Side-chain recognition in a minibinder for a nucleoside triphosphate pyrophosphatase

The target is a nucleoside triphosphate pyrophosphatase from Campylobacterota.

Target sequence: MIRLASTSETRAKLLQDTGIEFIQSPVDFDEEELLKVYKNPRDFVCAAARGKMEAAVEKYGLEIPIVAADTVVAVSDEILRKAKDEEEARKILQKQSGNKVDIITCMIYKDKEKTVEDLDVTSYIFAPFDEEDLQNYLKSGQWRGKAGACMVEGFCKKYIKEVLGRESTAMGLQVERLAEIAKDL

Starting binder sequence: MLTIEDYFEAFIEELPDSTDDYISTVEDKGKFYAFYFDKKDGEPKYKEFDTEEELEEFLDELR

Modelled complex:
Amino acid sequence: MIRLASTSETRAKLLQDTGIEFIQSPVDFDEEELLKVYKNPRDFVCAAARGKMEAAVEKYGLEIPIVAADTVVAVSDEILRKAKDEEEARKILQKQSGNKVDIITCMIYKDKEKTVEDLDVTSYIFAPFDEEDLQNYLKSGQWRGKAGACMVEGFCKKYIKEVLGRESTAMGLQVERLAEIAKDL
Amino acid sequence: MLTIEDYFEAFIEELPDSTDDYISTVEDKGKFYAFYFDKKDGEPKYKEFDTEEELEEFLDELR
């Protein structure tokens, strides 16, 4: 059994599909100060995952192993955040149109004896977005709450020319790697 | 019981369809290991360190 220190439904579903027994537990960690310190998205995501792990260990202890993770979306090493309004969503989506978009996940496993940190990237290469389709998507509001303003299962999916890497990394938890680590349990 | 070679074999089994961007680190019983993809020859490598500071200094060159 492991503790998934995350409130993400997506990460929980990925882990559930593996058959690994787990309990999902919330962790509080404020990443705002890290954005001021770490400009490189790989450095940022590792620092954020470490902060979540430290908070989880303090709150829950290590009676069972803990898994924590953080995921960022980046274009040309610029981290793309969630849009506050439609105008910001358009700007964020235009940065992705016709470009390579990196989904970067840092996953940390920790037990009483060891800590494993895995950093990996899955990239999507997008075709240019059709302007009318983009405008309809923006009006729909389906971009709200999504990093990079991208609905991968809808609007963005039809523009994907190529996927480089594992789907699990892009979804936020490298469960294949976690299964290898868990073999020693 | 686990050695750096055991961790390296696990890392190799997880080398996927792959990216040069994959980096794994392990801290175990005061030893620190980095597993990475060497850009010079395109092969998986490992390196061990005595301290977390030495590991992080090395990782700054990779990330």
């Amino acid at each position: 059994m492991i503790r998934l220190a995350s409130t993400s439904e997506t990460r929980a579903k990925l882990l559930q599909d593996t058959g690994i027994e787990f309990i999902q537990s919330p962790v509080d960690f404020d990443e705002e100060e890290l954005l001021k310190v770490y400009k490189n998205p790989r450095d940022f995501v590792c620092a954020a995952a470490r902060g979540k792990m430290e908070a989880a260990v303090e709150k829950y202890g290590l009676e069972i192993p803990i898994v924590a993770a953080d995921t960022v979306v980046a274009v040309s090493d610029e981290i793309l955040r969630k849009a506050k309004d439609e105008e910001e969503a358009r700007k964020i989506l235009q940065k992705q149109s016709g470009n390579k978009v990196d989904i970067i996940t840092c996953m940390i496993y920790k037990d009483k004896e060891k800590t494993v940190e895995d950093l990996d990237v899955t990239s999507y290469i997008f075709a240019p977005f059709d302007e009318e389709d983009l405008q309809n998507y923006l009006k729909s509001g389906q971009w709200r709450g999504k990093a990079g303003a991208c609905m991968v299962e809808g609007f963005c999916k039809k523009y994907i020319k190529e996927v480089l890497g594992r789907e699990s990394t892009a979804m936020g938890l490298q469960v294949e790697r976690l299964a290898e680590i868990a073999k020693d349990l | 019981m686990l050695t750096i070679e055991d961790y390296f074999e696990a890392f190799i089994e997880e080398l996927p369809d792959s990216t040069d961007d994959y980096i794994s680190t392990v801290e175990d019983k005061g030893k620190f290991y980095a597993f990475y993809f060497d850009k010079k020859d395109g092969e998986p490598k490992y390196k061990e360190f005595d301290t977390e500071e030495e590991l992080e200094e090395f990782l700054d060159e990779l990330r």

All structures and binding changes described here are computed predictions, not experimental observations.

1. The binder mutation D28W likely disfavors complex formation relative to the reference, the best design so far and at this point the starting sequence. D28, on the binder's first strand, rests against target K114, whereas tryptophan only grazes K114 and its neighbor E113. A small acid seems to suit this lysine better than a bulky ring, and D28 stays.

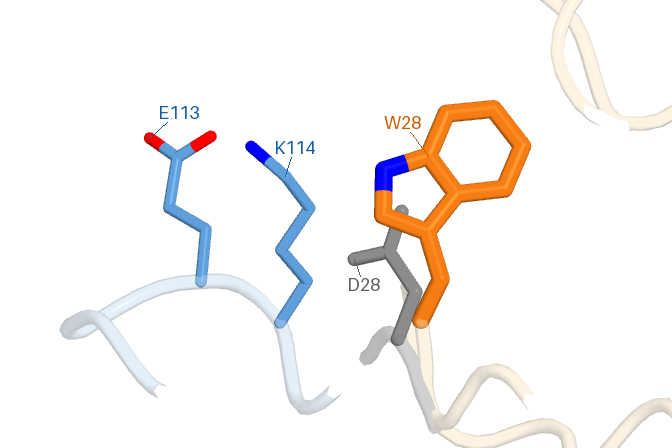
D28W beside target E113 and K114, with the old side chain gray, the new one orange and target residues blue. The close-ups each come from a single predicted structure, whose polar contacts are dashed; a bond that most other predictions lack is treated as absent in the text.

2. R63H leaves the binder's predicted hold on the target far looser than that of the reference. The binder's terminal arginine lies against target R42 and L119 and forms a salt bridge with D43, despite the nearby positive charge of target R50. Histidine offers only a hydrogen bond to D43. Both reach and charge appear to matter, so arginine is retained.

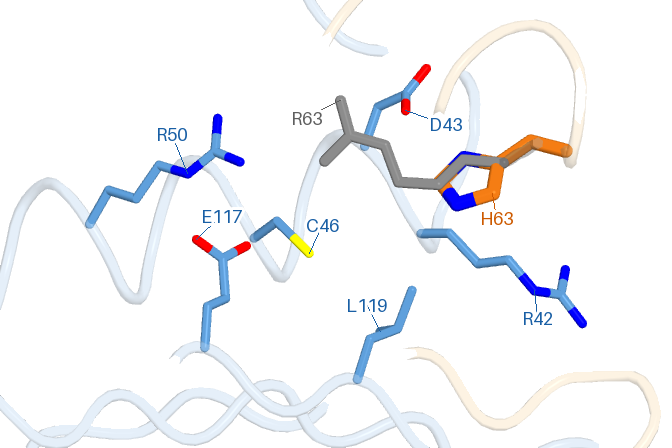
R63H with target R42, D43, R50 and L119.

3. According to the prediction, the I23R candidate binds worse than the reference. Either residue at this strand position forms a backbone hydrogen bond with target L119 and packs against it. Contacts shift elsewhere: some appear, but binder Y22 loses target D118. That loss may contribute, although the local contacts do not explain the result. I23 stays.

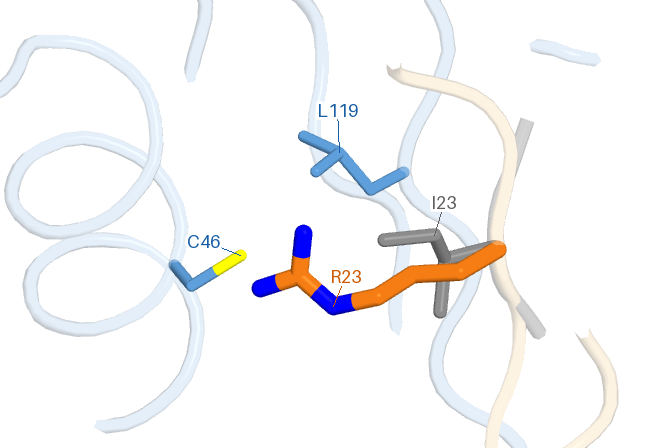
I23R near target C46 and L119.

4. Here Y22D is examined, and modelled binding is greatly diminished. The binder's loop tyrosine hydrogen-bonds to target D118 and lies against both D118 and D120. The candidate cannot be placed reliably on the target, so its contacts are unknown. Removing the ring and bringing an acid toward two aspartates is a plausible cause, and the mutation is dropped.

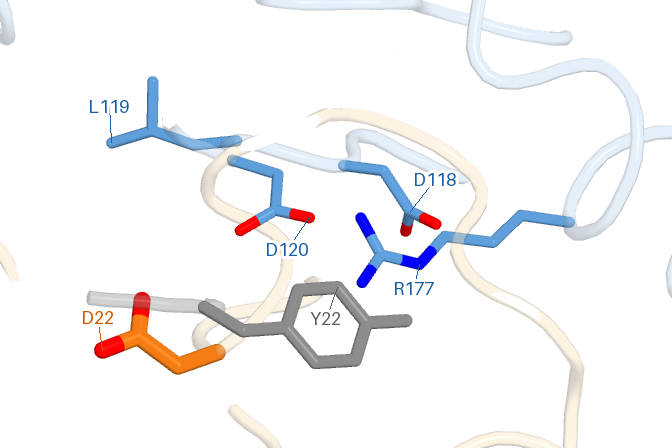
Y22D laid onto the earlier design's pose, with target D118, D120 and R177.

5. T25L is computed to be a large loss for binding. The strand keeps its backbone hydrogen bond to target E117, and leucine adds packing there, but binder R63 loses touch with target L119. Threonine's branched side chain generally suits strands, and leucine may disturb the fit nearby. T25 remains.

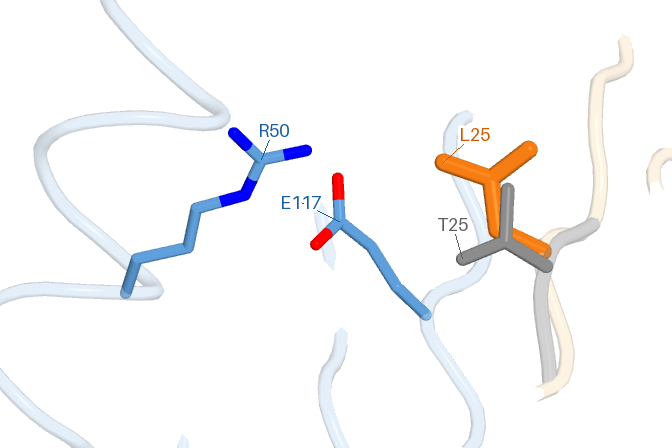
T25L beside target R50 and E117.

6. D21Y is probably indistinguishable from the reference in predicted binding. The loop aspartate forms a salt bridge with target R42 and touches V121, while tyrosine spreads over target R42, L119 and V121. Broader packing and new hydrogen bonds from binder S18 and Y22 may offset the lost charge pair. The mutation is not carried forward.

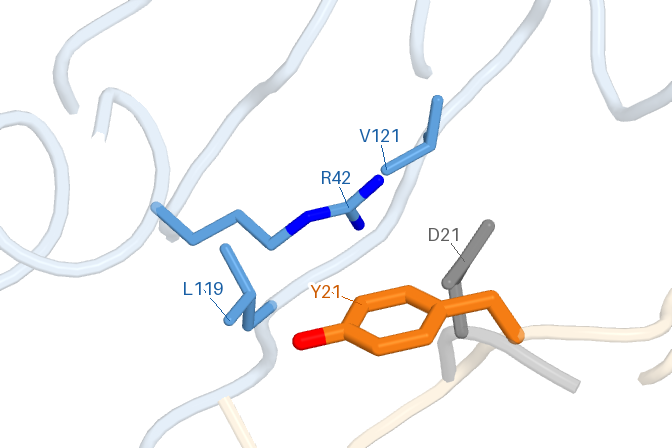
D21Y with target R42, L119 and V121.

7. E13Q likely leaves complex formation unaffected. E13, in the binder's first helix, sits near the similarly charged target E180. Glutamine removes that pairing but finds no lasting partner, and binder Y7 slips off target K114. Relief of this repulsion seems insufficient by itself, and the reference stands.

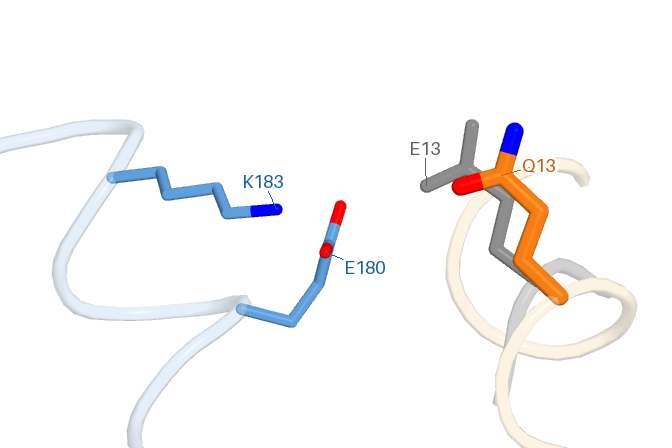
E13Q near target E180 and K183.

8. L2K leaves the modelled hold on the target tighter than that of the reference. Leucine, in the binder's N-terminal loop, hardly reaches target D184, whereas lysine forms salt bridges with both E180 and D184. Binder E13 and E14 no longer crowd that acidic patch, and binder T19 meets target L164, although Y7 loosens from target K114. Charge complementarity is the likely benefit. This candidate becomes the reference.

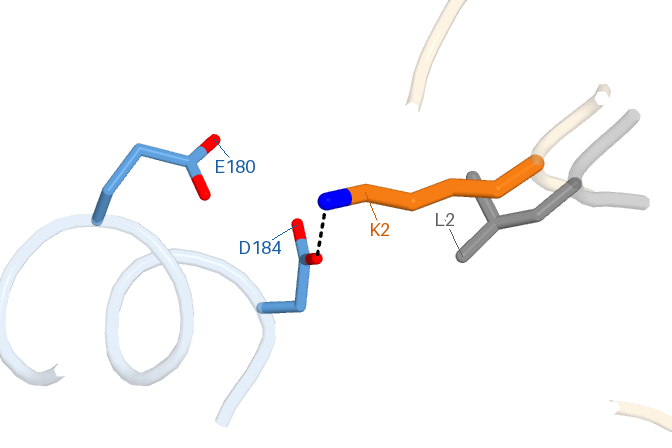
L2K beside target E180 and D184.

9. The prediction has the Y7E candidate binding worse than the reference. The helix tyrosine only brushes target K114, and glutamate makes a salt bridge with it, while binder T19 loses target L164. An exposed salt bridge may repay too little for adding another charge to an already acidic helix. Y7 is kept.

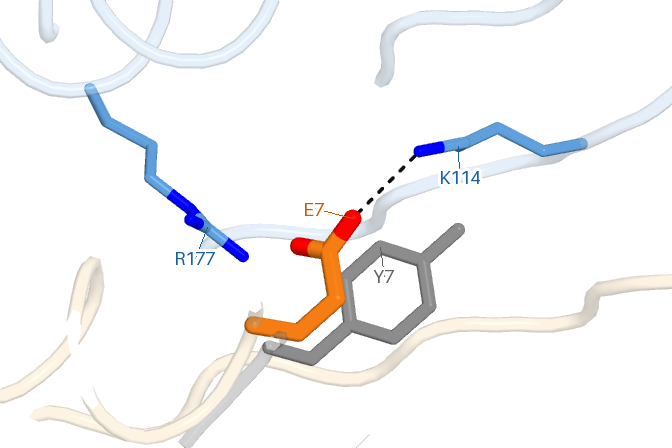
Y7E with target K114 and R177.

10. With V26H, computed binding is sharply diminished. Both side chains at this strand position lie against target V116, and the only contact lost is between binder T19 and target L164. That scarcely accounts for so large an effect. A compact, nonpolar residue presumably matches V116 better than a polar ring does, and valine stays.

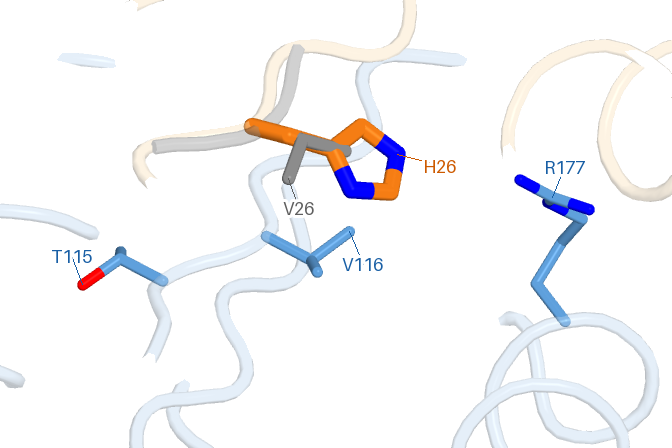
V26H beside target T115, V116 and R177.

11. Y22V amounts to a predicted loss for binding. Valine still touches target D120 but gives up the hydrogen bond and packing with D118. Binder S24 also transfers its hydrogen bond from D118 to the backbone of target E117. Together with Y22D, this suggests that the site needs tyrosine's long ring and polar tip, so Y22 is retained.

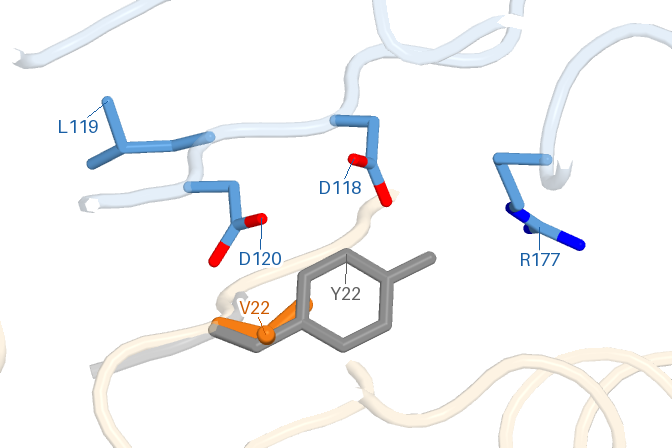
Y22V with target D118, D120 and R177.

12. For S18E, predicted binding is probably looser than in the reference. The loop serine lies at the fringe of target D120 and R166. Glutamate instead settles against target L164, which binder T19 vacates. A carboxylate beside a nonpolar side chain may be a poor exchange, and serine remains.

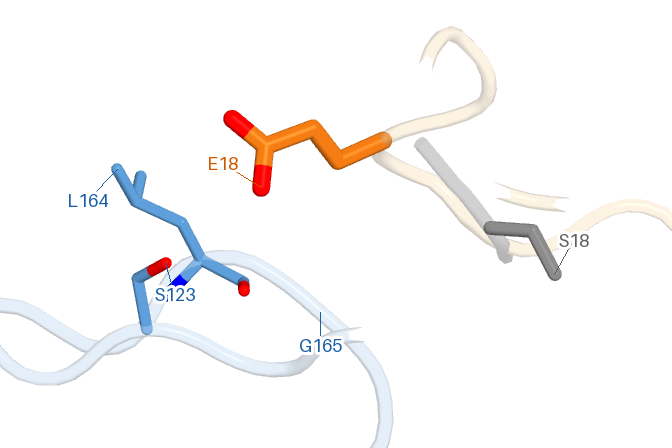
S18E near target S123, L164 and G165, with the old binder laid onto the new pose.

13. R63Y likely disfavors complex formation. Tyrosine preserves packing against target R42 but loses target L119 and the salt bridge to D43. Histidine forfeits those two interactions as well, which supports the inference that the binder's C-terminus needs a long, positive side chain. The reference is unchanged.

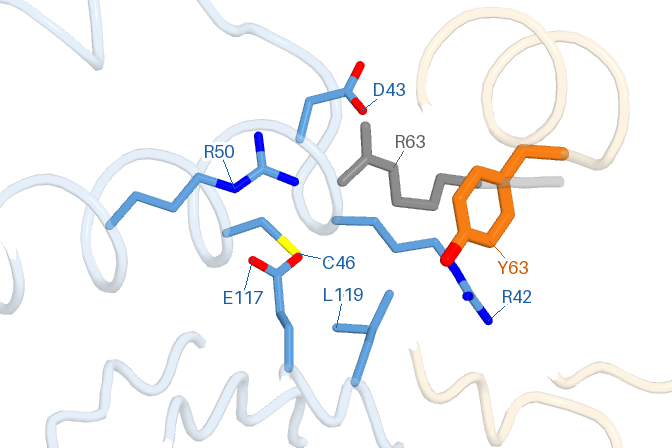
R63Y with target R42, D43, R50 and L119.

14. E14Y leaves the predicted hold on the target far tighter than that of the reference. This helix position keeps its backbone hydrogen bond to target R166 and its packing against R166 and R177. Tyrosine gives up the salt bridge with R166 but extends to target Q174 and E176. A broad ring against these long polar side chains appears to be worth more than the charge pair. The candidate, which also carries L2K, becomes the reference.

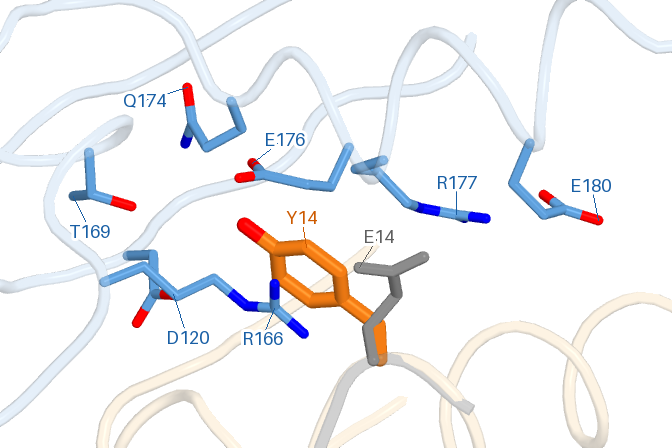
E14Y among target R166, Q174, E176 and R177.

15. According to the prediction, the Y14Q candidate binds worse than the reference. Glutamine keeps the backbone hydrogen bond to target R166 but packs only against R177. Binder D17 and S18 also lose their contacts with target R166 and D120, respectively. Since glutamine is neutral too, tyrosine's advantage probably comes from its ring and not merely from removal of the original charge. Y14 stays.

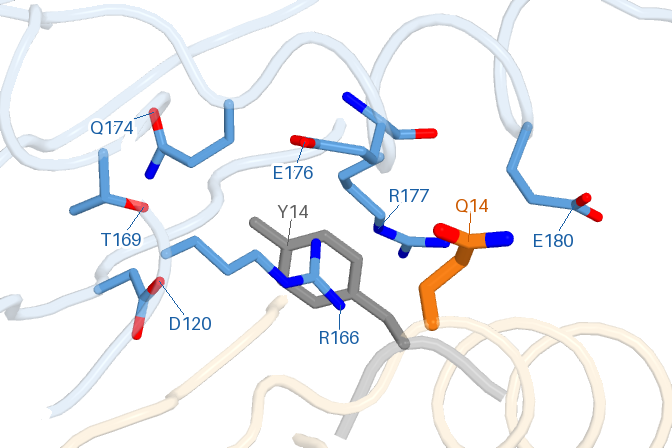
Y14Q among target R166, Q174, E176 and R177.

16. When S24V is examined, modelled binding is essentially unaffected. The strand serine hydrogen-bonds to target D118 and R177, whereas valine simply rests against D118. The backbone of binder A10, F11 and Y14 now bonds to R177, while Y14 loses its contacts with target R166 and its packing against R177. These exchanges seem to cancel, and S24 is kept.

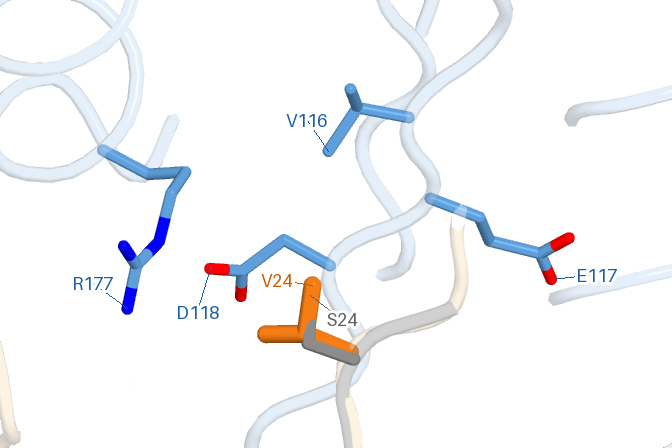
S24V beside target D118 and R177.

17. A10I is computed to be a large loss for binding. The helix alanine fits against target E180, and isoleucine touches R177 as well. Binder K2 shifts toward target I181 and K183 and loses its salt bridge with D184, while binder D17 and S18 let go of target R166 and D120. The extra bulk may push a closely fitted helix out of position, so A10 is retained.

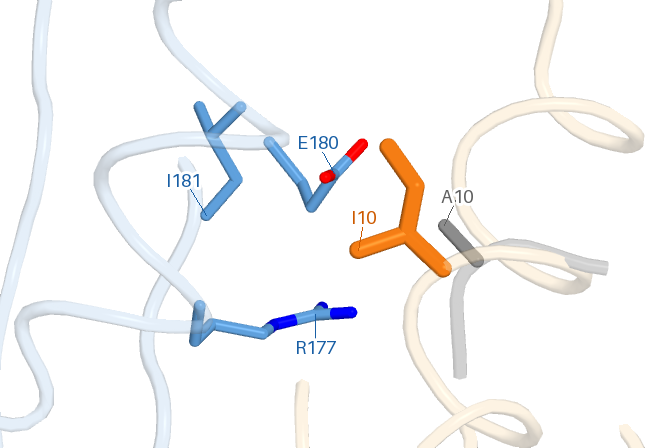
A10I with target R177, E180 and I181.

The best design overall is candidate 14, which combines L2K and E14Y. It is predicted to bind far better than the starting design, and its interface is modelled with confidence.

Final binder sequence: MKTIEDYFEAFIEYLPDSTDDYISTVEDKGKFYAFYFDKKDGEPKYKEFDTEEELEEFLDELR

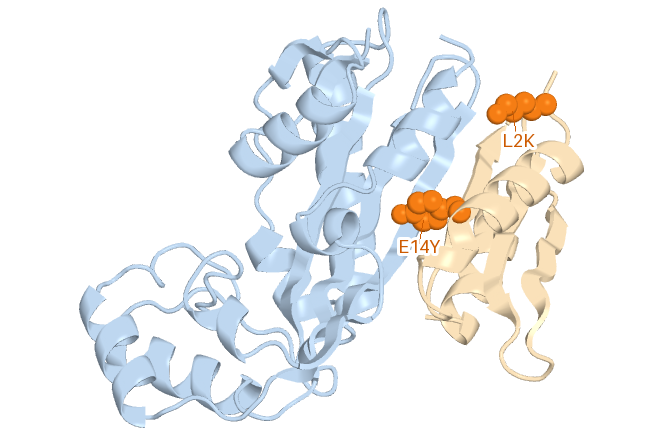
The final complex, with the target pale blue, the binder pale orange and the mutated side chains K2 and Y14 as orange spheres.

For this target, the predictions favor a binder strand whose backbone, at I23, T25 and E27, pairs with target L119, E117 and T115. The branched side chains of binder I23, T25 and V26 and the small acid D28 are each preferred to the larger replacement tried. Around that strand, the models favor lysine at binder position 2 for target E180 and D184, and tyrosine at position 14 for the surface formed by target R166, Q174, E176 and R177. They also favor tyrosine at position 22 over target D118 and D120, and arginine at position 63 for target D43 and L119.

Binder positions 13, 21 and 24 tolerate the mutations tried. The predictions argue against bulk at position 10, acids at positions 7, 18 and 22, and loss of the rings at 14 and 22. An added contact or salt bridge is not enough by itself, and should be weighed against whatever it displaces elsewhere in the interface.